Side-chain swaps in a nanobody against SecB

Target, the protein-export protein SecB from Rhodobacterales: MADNETPENDTPQKPVQPPQITNRIVAQYVRDMSFENILAQKGISGDATPDIQARVDVEARKRGGDDQFEVITKLNITSKTKEKGETLFVLEVDYAGVFQVSGVPDEQMGPYLMIECPRLVFPYIRKLVADLTREGGFQSLNLEQFDYVALYRAKLAAQMEAQKKAQENQPVN

Starting nanobody: QVQLQESGGGLVQPGGSLRLSCAASGTFINLDNMGWYRQAPGKERELVASIYSEGFRLYAESVEGRFTISRDNVKNTLYLQMNSLKPEDTAMYYCRDFRYGSWGQGTQVTVSS

In silico complex, binder last:
């Protein structure tokens, strides 16, 4: 049986309308934050040329309301001296957005929450980090947008490896 | 297409545990994008937990920390481990395949003293 080439009703055949995705930020907030100014507290010896390392993770959960999701960006930034590896500061931020999302196909919801939602709030995270580092007496750190696709794929690889190790520790049923 | 059959439901006291299973059969079985849903009497069906091809797991807030979704691709089975069960978890539980939109017939979970 061939696919339906001609509609059987009176409705004119139109191009398939793309899914209409709606995404509304209904709340955003810092869930948790710490800034430790090690340079101010303890000082350093020698050259203070910084080496900045940033780690980011994204978590999500479905809220009790229909189509509401809390998406949390967990950011850890450590500045150390290049020469001796002495810590200059540690900045940790858990930044949350609450998103009301509709129109995303079911199989794409996971990637959408982990990739597209963090992008929408990244400018606020960028400003927060720049402000906090400046208030700490450092040159403002202006984050570049993270590659959330790469982050998502790295998280997948880590989860698959952990699950494989758990199965290797149990008899195959 | 894929056929889904849930099992493992039953009557349990509050604080108890159950493990639900969803056996998949059919042509080209793929457990990459799957979910557990539940429907309590008088309520609409709601997502409880989902797992995606990348291994990411999404939980409803009401079950986070108590329920764990997992899959066994050798046995073609999706699982829902339910711990610390509460009366409000009483519902018919369904598994769903997101790729084809297939549903199982459901398994009843009843939490009462």
């Amino acid at each position: 049986m061939a696919d339906n080439e001609t509609p059987e009703n009176d409705t004119p055949q139109k191009p398939v309308q793309p899914p209409q995705i709606t995404n509304r930020i209904v709340a955003q907030y810092v869930r948790d934050m710490s800034f430790e100014n090690i340079l101010a507290q303890k000082g350093i010896s020698g050259d203070a040329t910084p080496d900045i390392q940033a780690r980011v993770d994204v978590e999500a959960r479905k809220r009790g309301g229909d189509d509401q999701f809390e998406v949390i960006t967990k950011l850890n930034i450590t500045s150390k001296t290049k020469e001796k590896g002495e810590t200059l500061f540690v900045l940790e931020v858990d930044y949350a957005g609450v998103f009301q999302v509709s129109g995303v196909p079911d199989e794409q919801m996971g990637p959408y929450l982990m990739i597209e939602c963090p992008r929408l709030v990244f400018p606020y995270i960028r400003k927060l980090v720049a402000d906090l580092t400046r208030e700490g007496g450092f040159q403002s750190l202006n984050l570049e947008q993270f590659d959330y696709v790469a982050l998502y794929r790295a998280k997948l690889a880590a989860q698959m490896e952990a699950q494989k190790k758990a199965q290797e520790n149990q008899p195959v049923n | 297409q894929v056929q889904l059959q849930e099992s493992g439901g039953g009557l349990v006291q509050p604080g108890g545990s159950l493990r639900l299973s969803c056996a998949a059969s059919g042509t080209f079985i793929n457990l990459d994008n799957m979910g557990w849903y539940r429907q309590a009497p008088g309520k609409e069906r709601e997502l409880v937990a989902s797992i995606y091809s990348e291994g990411f797991r999404l939980y409803a807030e009401s079950v986070e920390g108590r329920f764990t979704i997992s899959r066994d691709n050798v046995k073609n089975t999706l699982y829902l481990q339910m711990n610390s069960l509460k009366p409000e978890d009483t519902a018919m539980y369904y598994c769903r395949d997101f790729r084809y939109g297939s549903w199982g017939q459901g398994t009843q979970v009843t939490v009462s003293s």

The site combines helical residues of the target (D106, E107, M109, G110, P111, L113, M114, Y152, L156, Q159) with strand residues (A60, R61, K62, F69) and loop residues R63 and G64. It offers acidic, hydrophobic and basic patches. Both chains are numbered sequentially, so nanobody positions follow no antibody numbering scheme.

All structures and binding effects here are computed, not measured. Swaps are always in the nanobody, and each variant is built on and compared with the baseline, the best design so far.

1. What do R57Q and L58Y do in CDR2? R57 only grazes the target's Q159, while L58 nestles against its A60, R61, F69 and L113. Result: The pair is predicted to be severely damaging, and no reliable pose emerges. Tyrosine may be too bulky and polar for the leucine's niche, though R57Q could contribute.

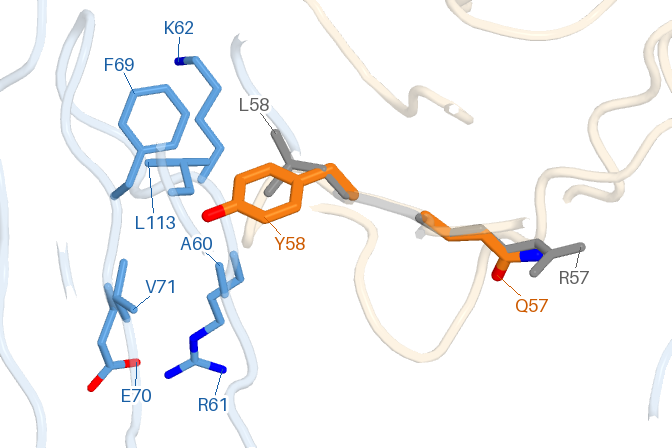
L58Y and R57Q overlaid on the baseline pose near target A60, R61, F69 and L113, with old side chains gray, new ones orange and target residues blue. Only one of the repeated predictions is pictured each time, with dashes for its possible hydrogen bonds; the discussion ignores those that don't recur across predictions.

2. How does the design fare with L58I and F98L? L58 occupies the niche by the target's F69 and L113, and F98, in CDR3, rests on its D106 and E107. Result: The predicted effect is strongly negative, with no dependable placement on the target. Both swaps stay hydrophobic, so shape may matter: isoleucine branches closer to the backbone, and leucine lacks the flat ring.

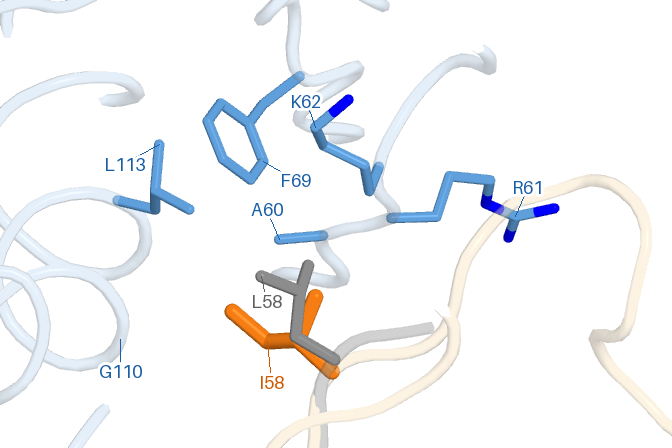
L58I beside target A60, R61, F69 and L113.

3. What follows from I29V and Y52N? I29, in CDR1, has no lasting target contact, while Y52, in CDR2, lies across the target's E107, M109 and G110. Result: The variant is predicted to bind far more weakly, and its pose is uncertain. Y52N is the likelier cause, since a small amide cannot cover the helix as a ring does.

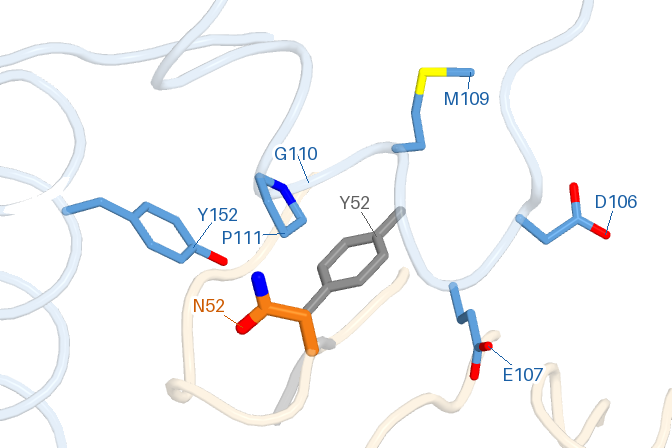
Y52N overlaid on the baseline pose near target E107, M109, G110 and P111.

4. What is the effect of L58S with R96N? L58 sits against the target's A60, R61, F69 and L113, and R96, in CDR3, forms a salt bridge with its D106. Result: These swaps are predicted to be highly damaging, leaving no convincing pose. Serine gives up hydrophobic bulk and asparagine gives up the positive charge; either loss could be enough.

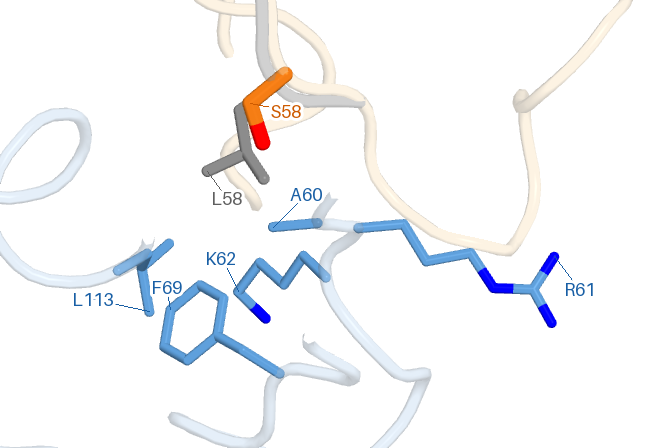
L58S overlaid on the baseline pose near target A60, R61, F69 and L113.

5. How do Y52E and Y59R compare with the baseline? Y52 covers the target's E107, M109 and G110, and Y59, also in CDR2, makes a backbone-to-backbone hydrogen bond with its K62. Result: Much weaker binding is predicted, and the complex cannot be placed with confidence. Glutamate would remove the ring and bring negative charge near the target's D106 and E107, whereas arginine could in principle keep a backbone bond.

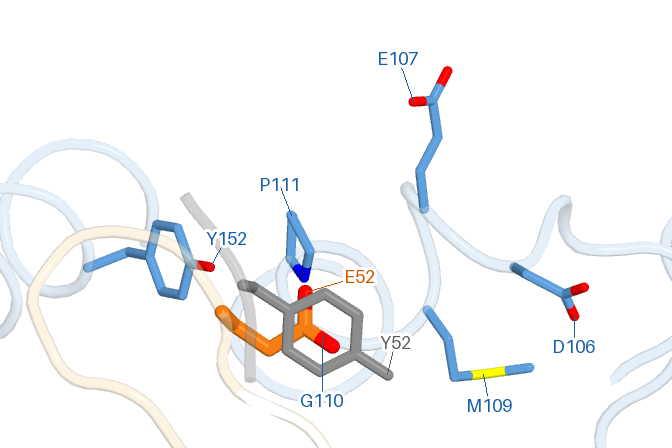
Y52E overlaid on the baseline pose near target D106, E107, M109 and G110.

6. What happens with L31V and F98L? L31, in CDR1, makes no steady contact, and F98 leans on the target's D106 and E107. Result: The variant is predicted to bind more tightly and becomes the baseline. V31 stays off the target and L98 touches the same residues as before, so the contacts do not explain the gain, and neither swap can take sole credit. Since leucine can serve at 98, L58I now looks the likelier problem in variant 2.

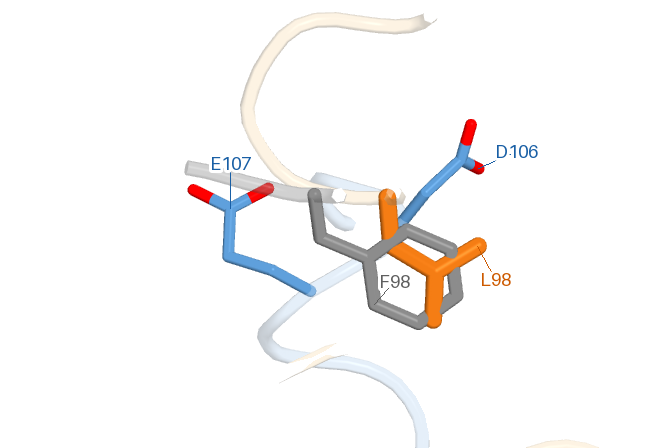
F98L beside target D106 and E107.

7. What comes of N33H and L98F? N33, in CDR1, rests against the target's E107, and L98 against its D106 and E107. Result: The predicted effect is sharply negative, and no trustworthy pose remains. The starting design docks with F98, so suspicion falls mainly on histidine, which may crowd the space by the target's E107.

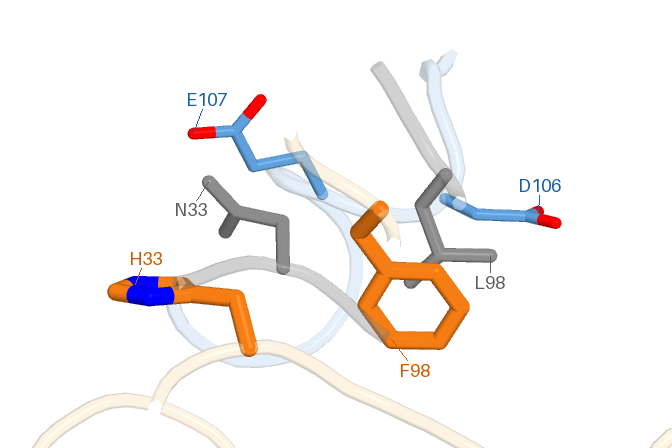
L98F and N33H beside target D106 and E107.

8. Where do N33S and Y59R leave the design? N33 contacts the target's E107, and Y59 bonds to its K62 through the backbone. Result: The pair is predicted to be tolerated, with essentially no change, and the baseline stays. S33 only brushes the target's E107, while R59 keeps the backbone bond, which needs no particular side chain. This points to Y52E as the main difficulty in variant 5.

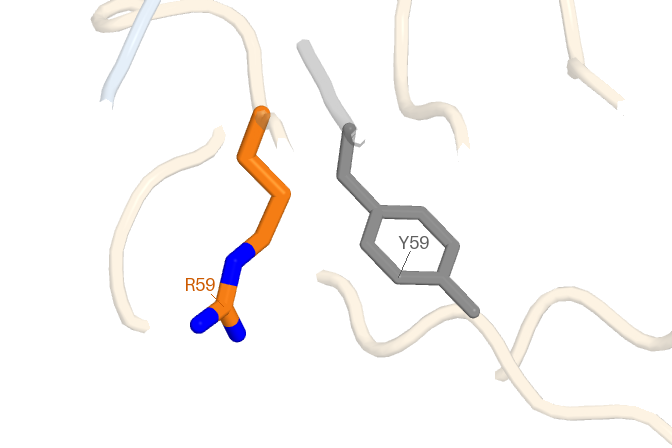
Y59R, with no target residue close enough to be drawn.

9. What do Y52P and F56Y do in CDR2? In the current baseline, Y52 spans the target's E107, M109, G110 and P111, and F56 meets its A60, G110 and M114. Result: This variant is predicted to bind more weakly, and in a different pose. P52 now touches the target's E144, while Y56 lies against its I52, A54, L141 and L143 and hydrogen-bonds to the E144 backbone. Proline removes a ring and restricts the loop, which may disfavor the original site.

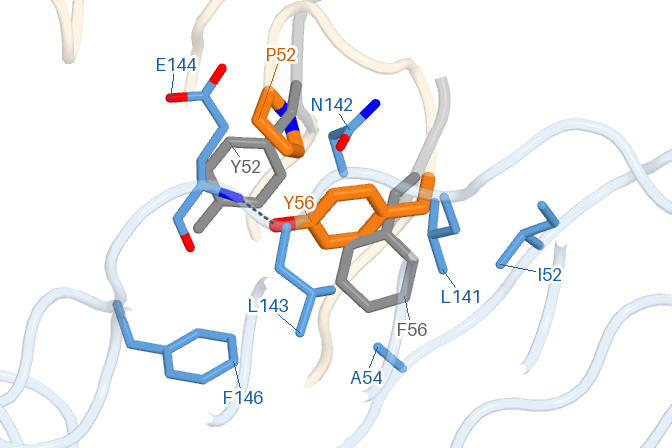
F56Y and Y52P, with the designs superimposed, near target I52, A54, L141, L143 and E144.

10. How does the design respond to Y59L and L98K? Y59 shares a backbone hydrogen bond with the target's K62, and L98 lies on its D106 and E107. Result: The swaps are predicted to be very damaging. Yet L59 keeps the bond, K98 keeps its contacts and adds a salt bridge to D106, and the nanobody's E61 gains packing against the target's R61. These contacts do not account for the loss, and they show that an extra salt bridge need not improve a prediction.

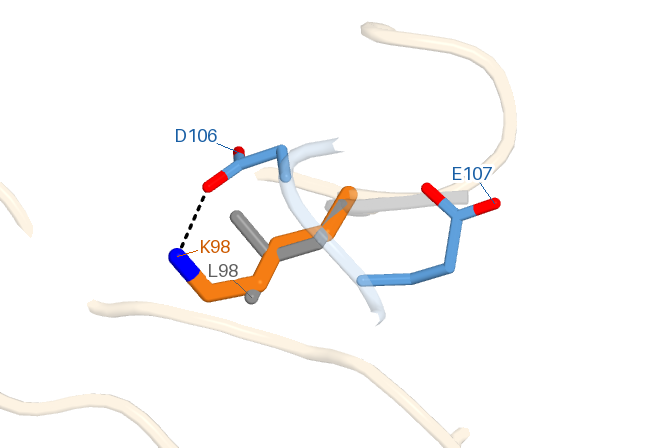
L98K beside target D106 and E107.

11. What about L98G and R99S in CDR3? L98 contacts the target's D106 and E107, and R99 just reaches E107. Result: The predicted effect is heavily negative, with no settled pose. Glycine removes the packing side chain and may loosen the loop, while serine removes a positive charge near the acidic patch. Their shares cannot be separated.

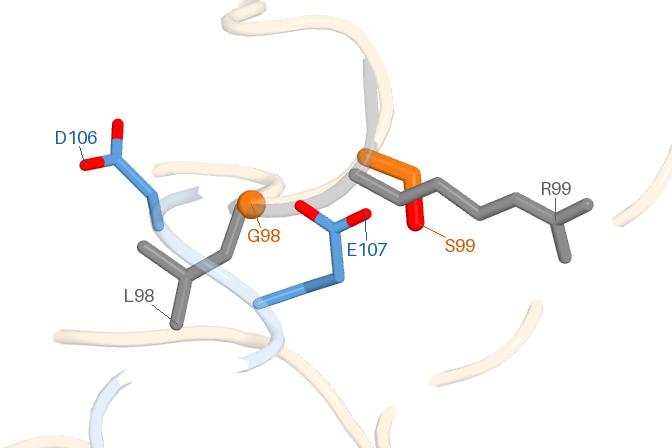
L98G and R99S overlaid on the baseline pose near target D106 and E107.

12. What follows from L58R and Y59H? L58 fits among the target's A60, R61, F69 and L113, and Y59 pairs with the backbone of its K62. Result: The nanobody is predicted to bind much more weakly and finds no reliable orientation. Arginine at 58 is the stronger suspect, as it would push a long, charged chain into a largely hydrophobic niche beside the target's basic residues.

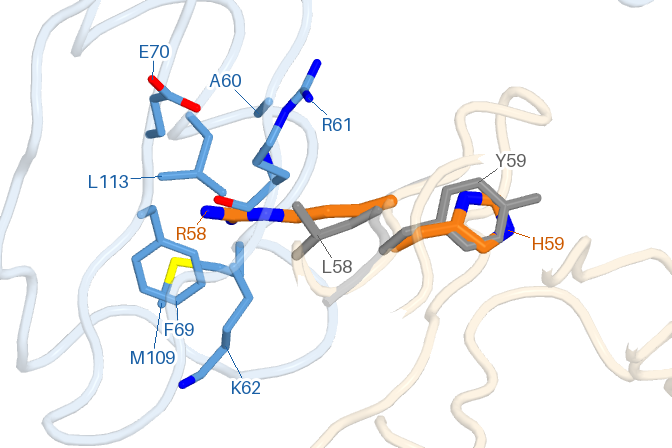
L58R and Y59H overlaid on the baseline pose near target A60, R61, K62, F69 and L113.

13. What is the effect of F28G and Y100T? Neither F28, in CDR1, nor Y100, in CDR3, touches the target consistently. Result: The pair is predicted to be advantageous and joins V31 and L98 in the new baseline. G28 and T100 make no steady contact either, so the interface offers no direct explanation. Removing one or both rings might let the loops settle more favorably.

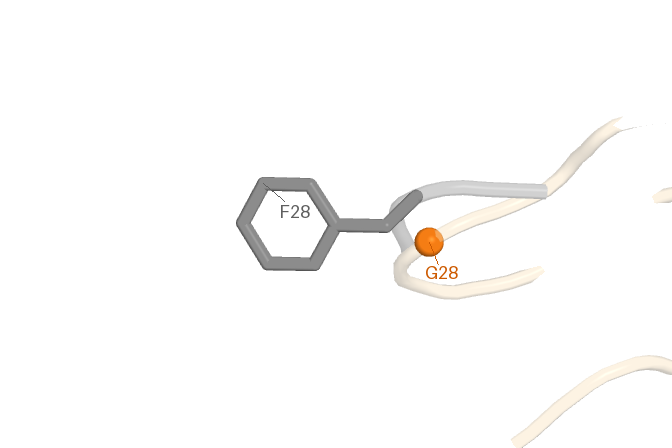
F28G, with the designs superimposed and no target residue close enough to be drawn.

14. How do E54I and F56R fare in CDR2? E54 lies against the target's Y152 and L156, and F56 now rests on its G110, M114 and Y152. Result: The prediction is for far weaker binding, without a credible pose. Arginine probably suits this mostly nonpolar surface less well than phenylalanine, although branched isoleucine at 54 may also disturb the loop.

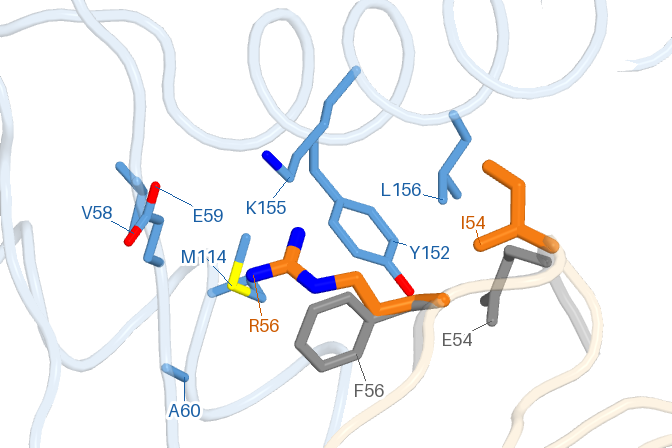
E54I and F56R overlaid on the baseline pose near target M114, Y152 and L156.

15. What happens with Y52N and R99K? Y52 covers the target's E107, M109, G110 and P111, while R99 skims E107. Result: The predicted effect is strongly negative. K99 keeps the light touch, but N52 trades the helix packing for a hydrogen bond to the target's Y152. The nanobody's E54 also loses its packing with Y152, and its E64 loses a salt bridge to the target's R61. The new bond seems a poor substitute for the ring.

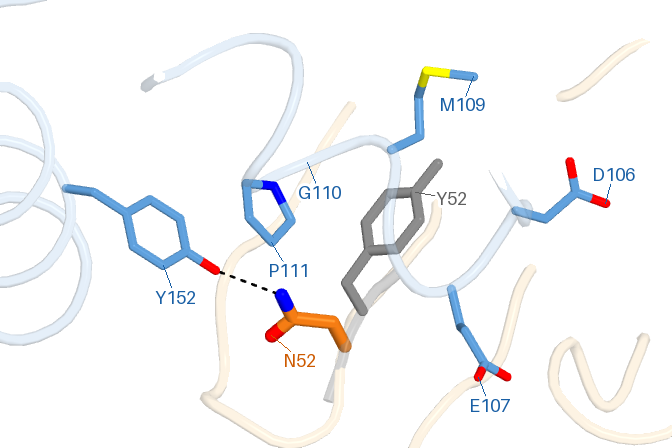
Y52N near target E107, M109, G110, P111 and Y152.

16. What does Y52N do alongside R57L? Y52 lies over the target's E107 and M109 to P111, and R57 has no steady contact in this baseline. Result: This combination is predicted to be severely damaging. The pose shifts, with N52 only grazing the target's E107, P111 and Y152, and L57 brushing its Q159 and Q163. The nanobody's L98 loses its packing against E107, suggesting that the tyrosine helps seat CDR3 as well.

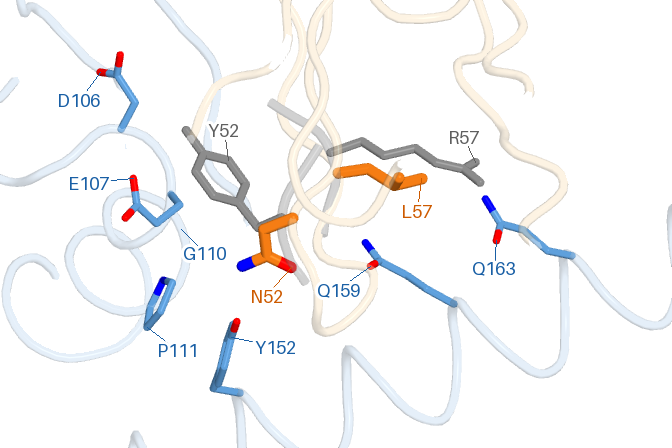
Y52N and R57L near target E107, P111, Y152, Q159 and Q163.

17. And Y52N with S53A? Y52 rests on the same stretch of target helix, while its CDR2 neighbor S53 makes no lasting contact. Result: The variant is predicted to bind far more weakly, in a shifted pose. N52 hydrogen-bonds to the target's Y152, and A53 stays off the target. The nanobody's L47, E54 and L98 lose packing against the target's K62, Y152 and E107, respectively. Similar losses with different partner swaps implicate Y52N.

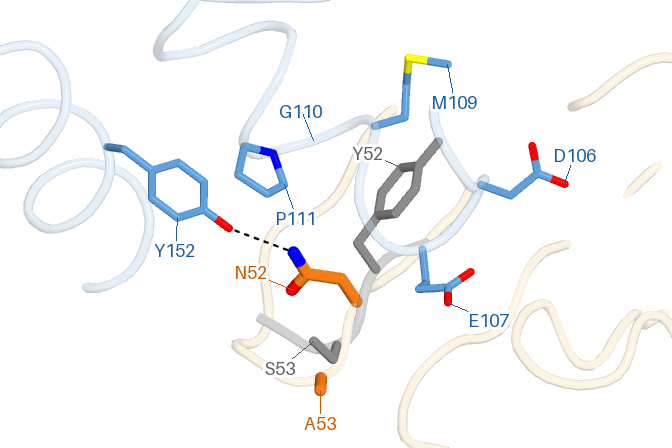
Y52N and S53A near target E107, G110, P111 and Y152.

18. What comes of Y52N with F56V? Y52 contacts the target's E107, M109, G110 and P111, and F56 its G110, M114 and Y152. Result: A large negative effect is predicted, and the nanobody docks differently. N52 meets the target's E144, and V56 its I52 and L141, much as in variant 9. Without either ring, CDR2 apparently has too little hold on the original site.

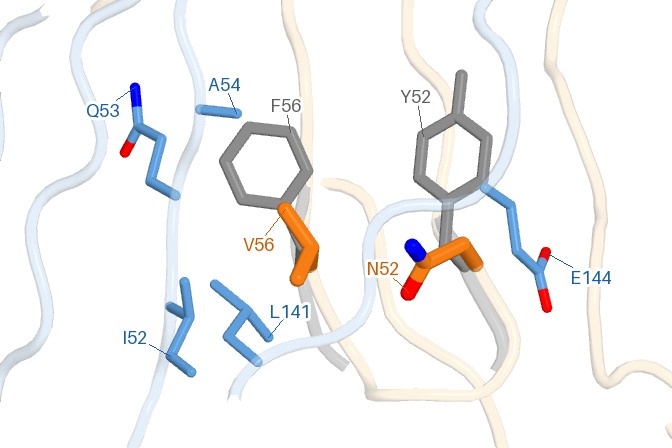
F56V and Y52N, with the designs superimposed, near target I52, L141 and E144.

The best design overall is variant 13, which carries F28G, L31V, F98L and Y100T. It is predicted to bind much more tightly than the starting nanobody, and its modelled interface is moderately confident.

Final sequence: QVQLQESGGGLVQPGGSLRLSCAASGTGINVDNMGWYRQAPGKERELVASIYSEGFRLYAESVEGRFTISRDNVKNTLYLQMNSLKPEDTAMYYCRDLRTGSWGQGTQVTVSS

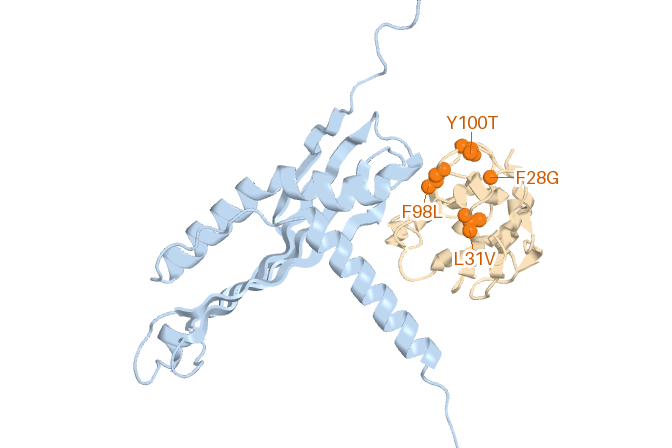
The whole final complex, with the target pale blue, the nanobody pale orange and side chains that differ from the start as orange spheres.

The predictions favor a binder anchored by CDR2: tyrosine at 52 over the target's E107 and M109 to P111, phenylalanine at 56 against its G110, M114 and Y152, and leucine at 58 among its A60, R61, F69 and L113. Every variant altering one of these positions fares worse, although each also carries a second swap.

Around this core, the favored design meets the target's acidic D106 and E107 with R96, L98 and N33, where serine also appears acceptable. Its E54 rests on the target's Y152 and L156. Position 59 bonds to the target's K62 through the backbone, with tyrosine or arginine tolerated. The framework's L47, E61 and E64 engage the target's basic R61 to R63 stretch, the glutamates supplying complementary charge, though none of them is varied here.

The predicted gains come with smaller side chains at 28, 31, 98 and 100, mostly outside the contact surface. The predictions argue against giving up the rings at 52 and 56 or reshaping L58, and more tentatively against histidine at 33 and glycine or lysine at 98.